Nanobody swaps against a bacterial STAS/SEC14 domain-containing protein

The target is a STAS/SEC14 domain-containing protein from bacteria.

Target sequence: MLEILDSRDDVIAIKMSHKITGADLETTMDCLVEALAKHEIIHVFVETEAIDGIEISALPSHMARAMPLFGKLDRFGRVAVVADQAWVRLESRLESALLPNISYRAYTPEEREQALAWACGISP

Starting nanobody, numbered sequentially along the chain: EVQLVESGGGLVQPGGSLRLSCAASGRTSNVLIKGWYRQAPGKGRELVAGIVPSNDTTGYADSVKGRFTISRDNAKNTLYLQMNSLRPEDTAVYYCAFSVFLFLILGGDGFAYWGQGTLVTVSS

Folding the sequences together gives this model.
């Protein structure tokens, strides 16, 4: 399940929960592409709750859309991940090692307000 | 298109050691993170250890840090998990997973190729 959250124009804010569908992935990618067309630098706030899997049949086409973004990593400033599951936070920290030029942070649900403020550039 | 086969599970006494292997076949050039997950009876799947192939950065769950070591052999296209000082709470089905997408989808469940799992039982 995907929910698009209200946020600043240069901050993509989403919540993902339970099963992630191919439509959820397409919507997320559409939001990223649209924001990149409008802004030189974008930021991301992702909230996850009880992630229980993803539609496997959607992965090849989603990967094909996502791979060009790895050539545009300099267009991403801050990425905040709020996750209730410890393994999601561990995976996020491993992901940050792939992304040394992006400020990539993982947070607990209790830190949600802090994470959102940081992603929006309001707090250090 | 990627197939993963785990081996090396079994029954072991507390304090014992096991080495898990994950043999990969197929094209793995788009894999960003390689990891070992486990699922204990009645619990959700959790990331235990991960490695970033591009720079060999590793990460571990707090519950296994200092006891488990993830490694790989590129010539054999094989991922390993050395498990030392095993405890009853380490009893689980262990899965290897090769993740292909990062900061928008954080679970290894649907954005990864998965093996079928190997059972590890730690019991007196």
């Amino acid at each position: 399940m995907l929910e698009i959250l209200d946020s600043r124009d240069d901050v993509i804010a989403i919540k993902m929960s339970h099963k992630i569908t191919g439509a959820d992935l397409e919507t997320t990618m559409d939001c990223l592409v649209e924001a990149l067309a409008k802004h030189e630098i974008i930021h991301v706030f992702v909230e996850t709750e009880a992630i229980d899997g993803i539609e496997i049949s959607a992965l090849p086409s989603h990967m094909a859309r996502a791979m060009p973004l790895f050539g545009k990593l300099d267009r991403f400033g801050r990425v905040a991940v709020v996750a209730d599951q410890a393994w999601v936070r561990l995976e996020s920290r491993l992901e940050s090692a792939l992304l040394p030029n992006i400020s990539y942070r993982a947070y607990t649900p209790e830190e949600r307000e802090q994470a959102l403020a940081w992603a929006c550039g309001i707090s250090p | 298109e990627v197939q993963l086969v785990e081996s090396g599970g079994g029954l072991v006494q507390p304090g014992g050691s096991l080495r898990l292997s994950c043999a990969a076949s197929g094209r793995t050039s788009n894999v960003l993170i390689k990891g070992w997950y486990r699922q204990a009876p009645g619990k959700g799947r959790e990331l235990v250890a991960g490695i970033v192939p591009s720079n060999d950065t590793t990460g571990y769950a707090d519950s296994v840090k200092g006891r488990f070591t993830i490694s790989r052999d590129n010539a054999k296209n094989t991922l390993y998990l050395q498990m030392n000082s095993l405890r009853p709470e380490d009893t689980a089905v262990y899965y290897c997973a090769f993740s292909v997408f990062l900061f928008l989808i954080l679970g290894g469940d649907g954005f990864a190729y998965w093996g079928q799992g190997t059972l590890v039982t730690v019991s007196s």

All structures and effects on binding described here are computed, not measured.

1. What happens with Gly59Ala in CDR2 and Leu102Pro in CDR3? Result: Predicted binding is unchanged, so the starting design remains the running best. Ala59 rests against target Leu94, which glycine only grazed. Pro102 keeps leucine's contacts with target Phe70 and Leu98 but loses Glu95. Both new side chains are nonpolar, which may explain why these hydrophobic surroundings tolerate them.

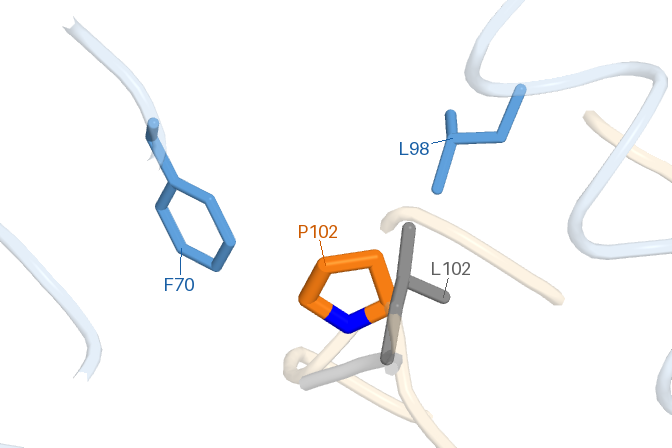
Leu102Pro near target Phe70 and Leu98, with the old binder laid onto the new pose; old side chains are gray, new ones orange and target residues blue. Only one of the repeated predictions is pictured each time, with dashes for its possible hydrogen bonds; the description keeps to bonds found in a majority of the models.

2. How does the binder fare with Gly50Pro in CDR2 and Phe111Tyr in CDR3? Result: The pair is expected to reduce affinity sharply and is dropped. In the running best, Gly50 brushes target Leu94, and Phe111 lies against target Leu59 and His62. The mutant has no reliable pose. Proline may strain the backbone at a glycine site, but this mutant cannot separate the two swaps.

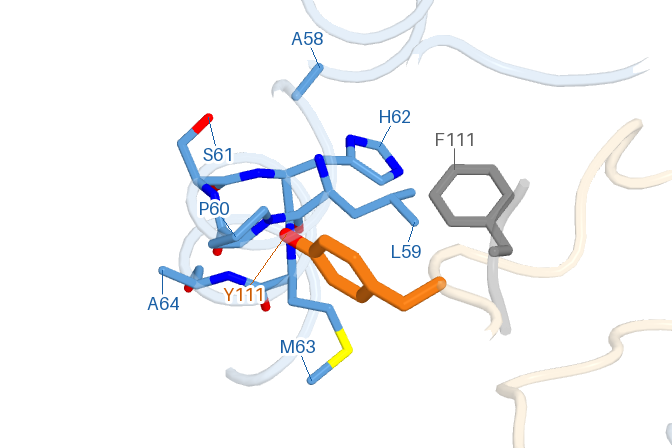
Phe111Tyr laid onto the earlier design's pose, near target Leu59, His62 and Met63.

3. What does Ser99Thr in CDR3 do? Result: Predicted binding is reduced, and serine stays. Ser99 has no consistent contact with the target, and the mutant cannot be placed with confidence, so contacts do not explain the loss. Threonine's extra methyl group might disturb the base of the loop.

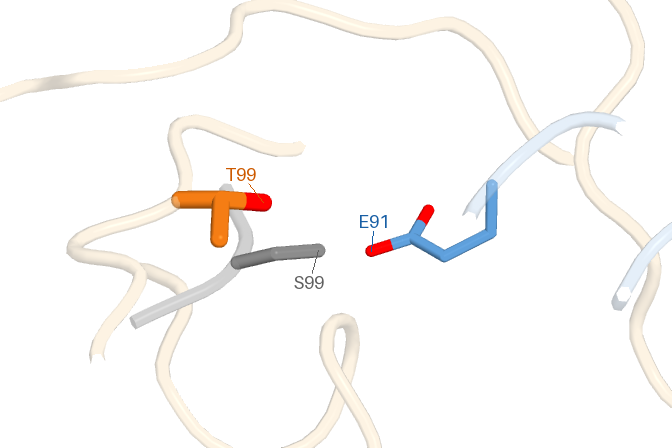
Ser99Thr with target Glu91.

4. What is the effect of Leu104Phe in CDR3? Result: This swap is expected to enhance affinity, and the mutant becomes the running best. Leucine only skimmed target Met16 and Val46, whereas phenylalanine packs against target Phe76, Val79 and Tyr104. The larger ring probably fills this hydrophobic, partly aromatic site better, even though binder Leu102 loses touch with target Leu98.

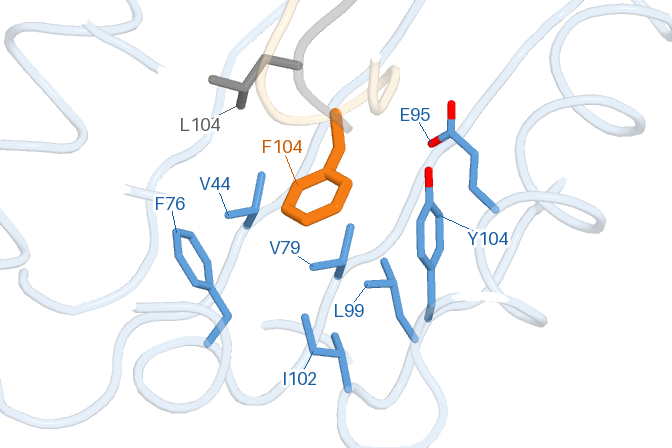
Leu104Phe among target residues including Phe76, Val79 and Tyr104.

5. What follows from Val52Thr and Thr58Ser, both in CDR2? Result: Predicted binding is greatly reduced, and neither swap is kept. Val52 sits against Leu94 and Leu98 on a target helix, while Thr58 only grazes Leu94. No dependable pose emerges for the mutant. Putting a hydroxyl against two leucines is a plausible cost, though Thr58Ser may contribute.

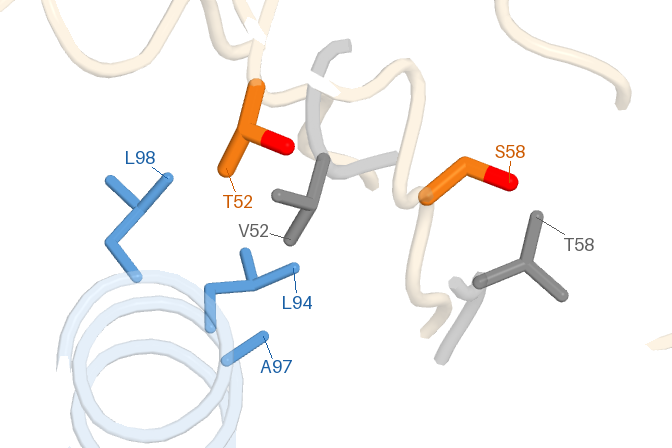
Val52Thr and Thr58Ser near target Leu94, Ala97 and Leu98.

6. What about Ser54Val in CDR2 with Phe111Tyr in CDR3? Result: The combination is predicted to be neutral, leaving the running best in place. Binder position 54 just reaches target Leu98 with either side chain, and the ring at 111 shifts from target Leu59 to Met63. Tyrosine appears acceptable here, which points toward Gly50Pro as the trouble in mutant 2, although the backgrounds differ.

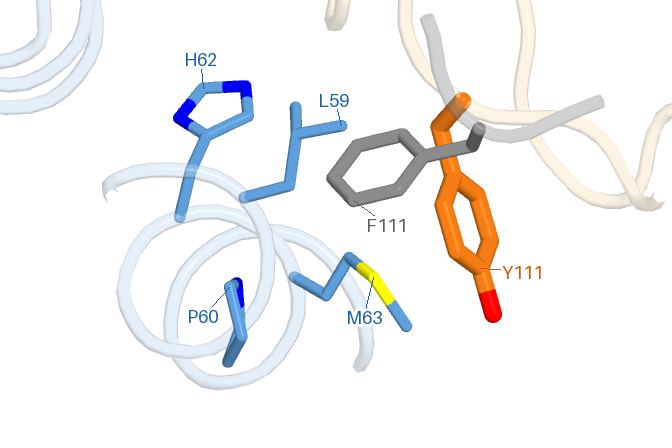
Phe111Tyr beside target Leu59, Pro60, His62 and Met63.

7. How do Ser54Phe in CDR2 and Ile105Val in CDR3 affect the design? Result: They are predicted to be deleterious and are set aside. Phe54 loses serine's faint contact with target Leu98, and Val105 loses isoleucine's packing on target Leu69. Binder Leu102 regains target Leu98, but binder Phe103 leaves target Val88. Valine may be too short at 105, though neither swap is tested alone.

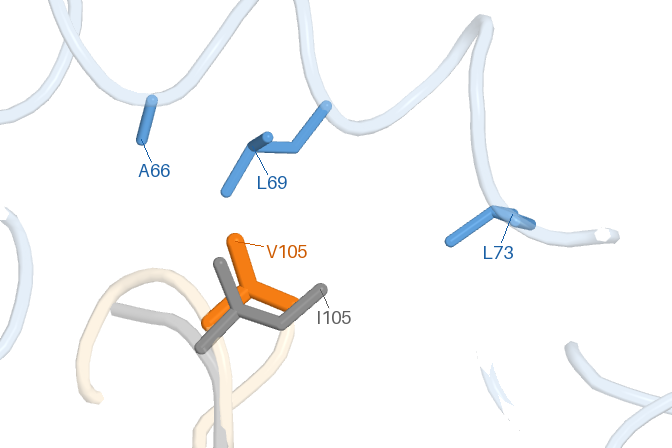
Ile105Val near target Ala66, Leu69 and Leu73.

8. What comes of Gly50Gln in CDR2 with Phe104Glu in CDR3? Result: A large drop in affinity is expected, so the running best stands. The mutant's position on the target is uncertain. Glutamate replaces the ring that meets target Phe76, Val79 and Tyr104, and burying a charge there is probably costly. Glutamine could also crowd the spot where Gly50 approaches target Leu94.

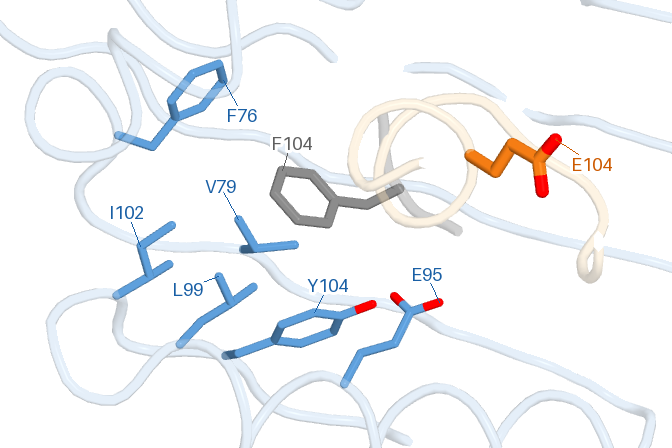
Phe104Glu laid onto the earlier design's pose, among target Phe76, Val79, Leu99 and Tyr104.

9. What do Phe103Leu and Leu106Gly do together in CDR3? Result: Predicted binding is improved, and both swaps enter the running best. Leu103 keeps the contact with target Val81 and the backbone hydrogen bond to Glu95, but gives up Thr48 and Val88. Gly106 trades leucine's packing on target His62 for light touches there and nearby. Meanwhile binder Ile105 gains packing on target Leu32 and Phe70 and a backbone hydrogen bond to His62. Less bulk may let the loop settle more closely, but neither swap can be credited alone.

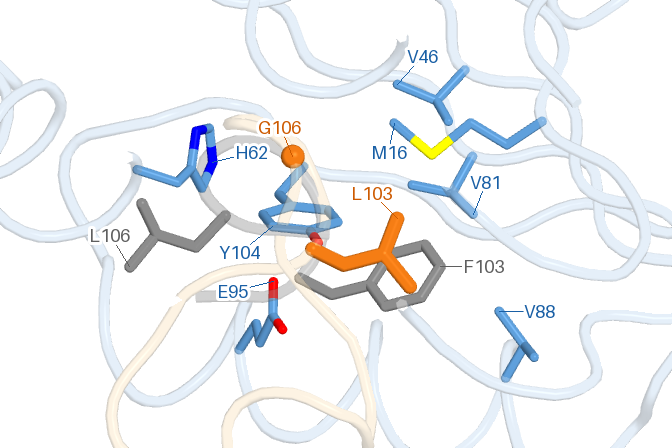
Phe103Leu and Leu106Gly with target residues including His62, Val81, Val88 and Glu95.

10. Where do Ile33Asn in CDR1 and Gly106Asp in CDR3 lead? Result: The mutant is predicted to be strongly deleterious and is discarded. Ile33 packs against target Leu94 and Glu95, while Gly106 lies close to target Met16, Leu25, Thr28, Ile54 and His62. No trustworthy pose remains after the swaps. Both bring polar groups into largely nonpolar surroundings, so either could be responsible.

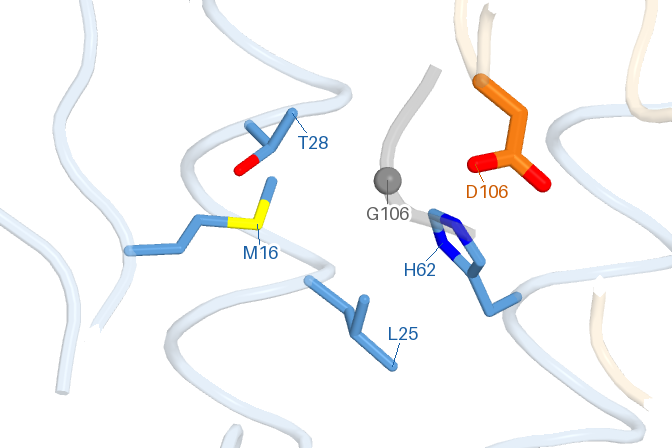
Gly106Asp laid onto the earlier design's pose, near target Met16, Leu25, Thr28 and His62.

11. How does CDR3 respond to Val100Ile and Phe101Met? Result: The pair is expected to enhance affinity greatly and joins the running best. Ile100 packs on target Met63, which valine hardly reached. Met101 retains phenylalanine's contacts with target Met63, Ala66 and Phe70 but releases His62. Binder Gly106 now makes a backbone hydrogen bond to that histidine, and binder Leu102 and Ile105 reach target Leu73 and Leu69, respectively. A longer side chain beside a more flexible one may fit this helical face better; their separate shares are unknown.

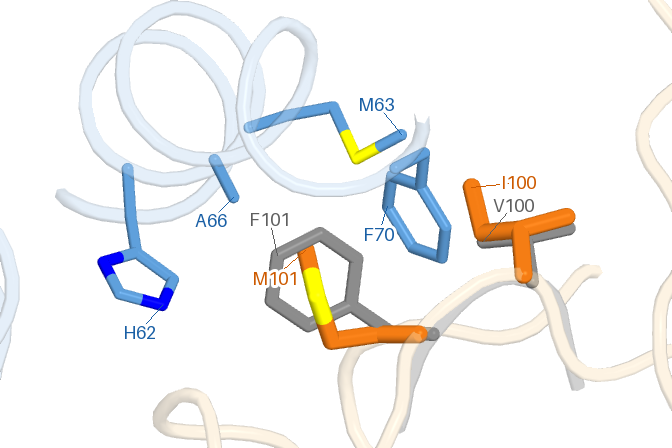
Val100Ile and Phe101Met with target His62, Met63, Ala66 and Phe70.

12. What is the effect of Leu102Arg in CDR3? Result: Predicted binding is much reduced, and leucine is retained. Leu102 nestles among target Phe70, Leu73, Glu95 and Leu99, whereas the arginine mutant has no convincing pose. Despite the nearby glutamate, the site probably prefers a nonpolar residue, consistent with its earlier tolerance of proline.

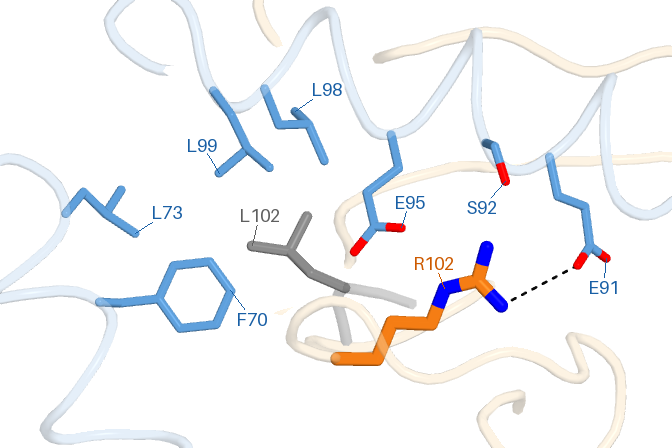
Leu102Arg among target residues including Phe70, Leu73, Glu95 and Leu99.

13. What happens with Leu32Ala in CDR1 and Gly59Glu in CDR2? Result: Affinity is expected to fall steeply, so the running best is kept. Binder Leu32 packs against target Phe70 and Leu98, and Gly59 skims target Leu90 and Leu94. The mutant cannot be positioned reliably. Alanine may leave a gap at 32, while glutamate brings charge and bulk where a small alanine was tolerated.

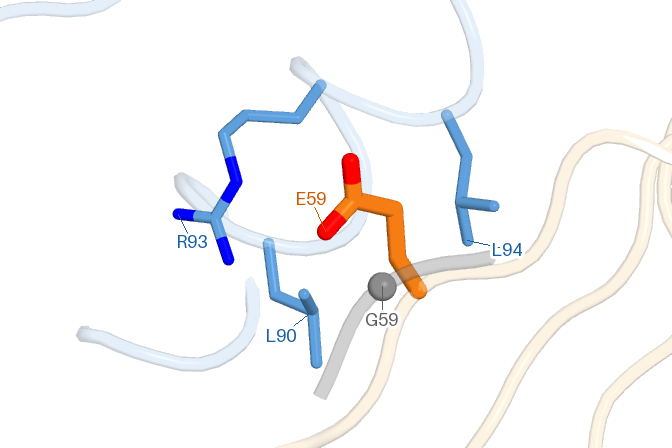
Gly59Glu near target Leu90, Arg93 and Leu94.

14. How do Leu32Phe in CDR1 and Gly107Thr in CDR3 fare? Result: These swaps are predicted to be highly deleterious and are not carried forward. Phe32 keeps leucine's partners, target Phe70 and Leu98. Thr107 packs on target Ile51, whereas glycine brushed target Ile54. Elsewhere, binder Phe104 loses target Val44, and Gly106 loses its hydrogen bond to target His62. Added bulk at either site may displace CDR3.

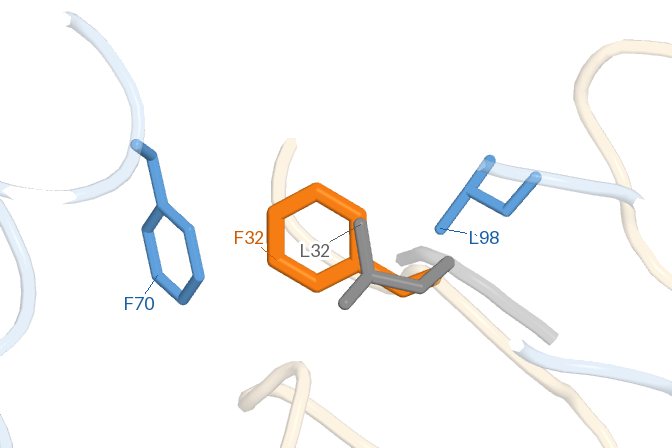
Leu32Phe beside target Phe70 and Leu98.

15. What does Phe111Val do in CDR3? Result: The swap is expected to reduce affinity, and phenylalanine stays. Its ring covers target Leu25, Ile54, Leu59 and His62, while valine only grazes target Ile54, Ile56 and Leu59. A new contact between binder Asp109 and target Trp87 apparently does not compensate. Together with the tolerance of tyrosine, this suggests a preference for a large ring.

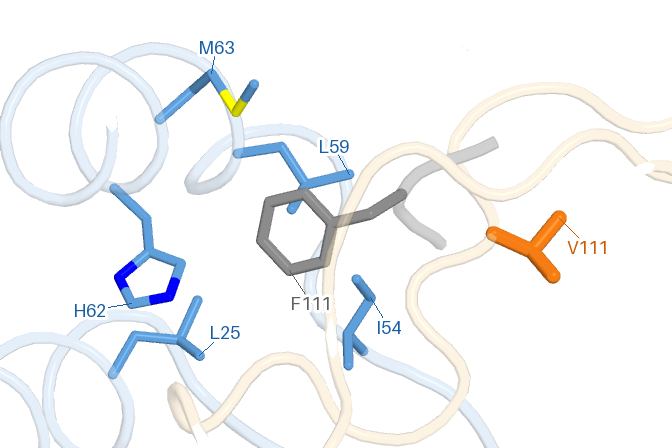
Phe111Val near target Leu25, Ile54, Leu59, His62 and Met63.

The overall best is mutant 11, carrying Val100Ile, Phe101Met, Phe103Leu, Leu104Phe and Leu106Gly. Its modelled interface is confident, and its predicted binding is far better than the starting design's.

Final sequence: EVQLVESGGGLVQPGGSLRLSCAASGRTSNVLIKGWYRQAPGKGRELVAGIVPSNDTTGYADSVKGRFTISRDNAKNTLYLQMNSLRPEDTAVYYCAFSIMLLFIGGGDGFAYWGQGTLVTVSS

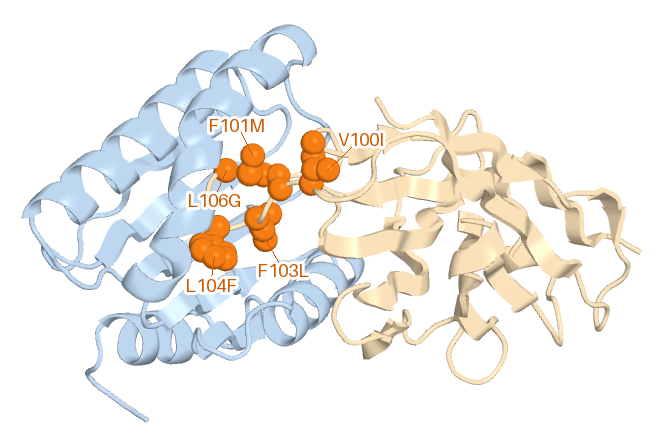
The whole final complex, with the target pale blue, the binder pale orange and side chains that differ from the start as orange spheres.

The predictions favor a hydrophobic CDR3 fitted closely to the target. Binder Ile100 and Met101 cover target Met63, with methionine extending to Phe70. Nonpolar residues at 102 and 105 meet the region around target Phe70, and aromatic rings suit 104 and 111. Leu103 and Gly106, favored as a pair, accompany backbone hydrogen bonds to target Glu95 and His62.

Outside CDR3, the predictions favor keeping aliphatic Leu32, Ile33 and Val52 against the target helix bearing Leu94 and Leu98. Binder Asn55 hydrogen-bonds to the backbone of target Ala97, and framework Tyr37, Glu46 and Leu47 meet target Trp87, though these four positions are never swapped.

The clearest swaps to avoid are arginine at 102, valine at 111 and threonine at 99. Paired swaps argue less directly against polar or charged side chains at 33, 52, 59, 104 and 106, resizing Leu32, shortening Ile105, and replacing Gly50 or Gly107.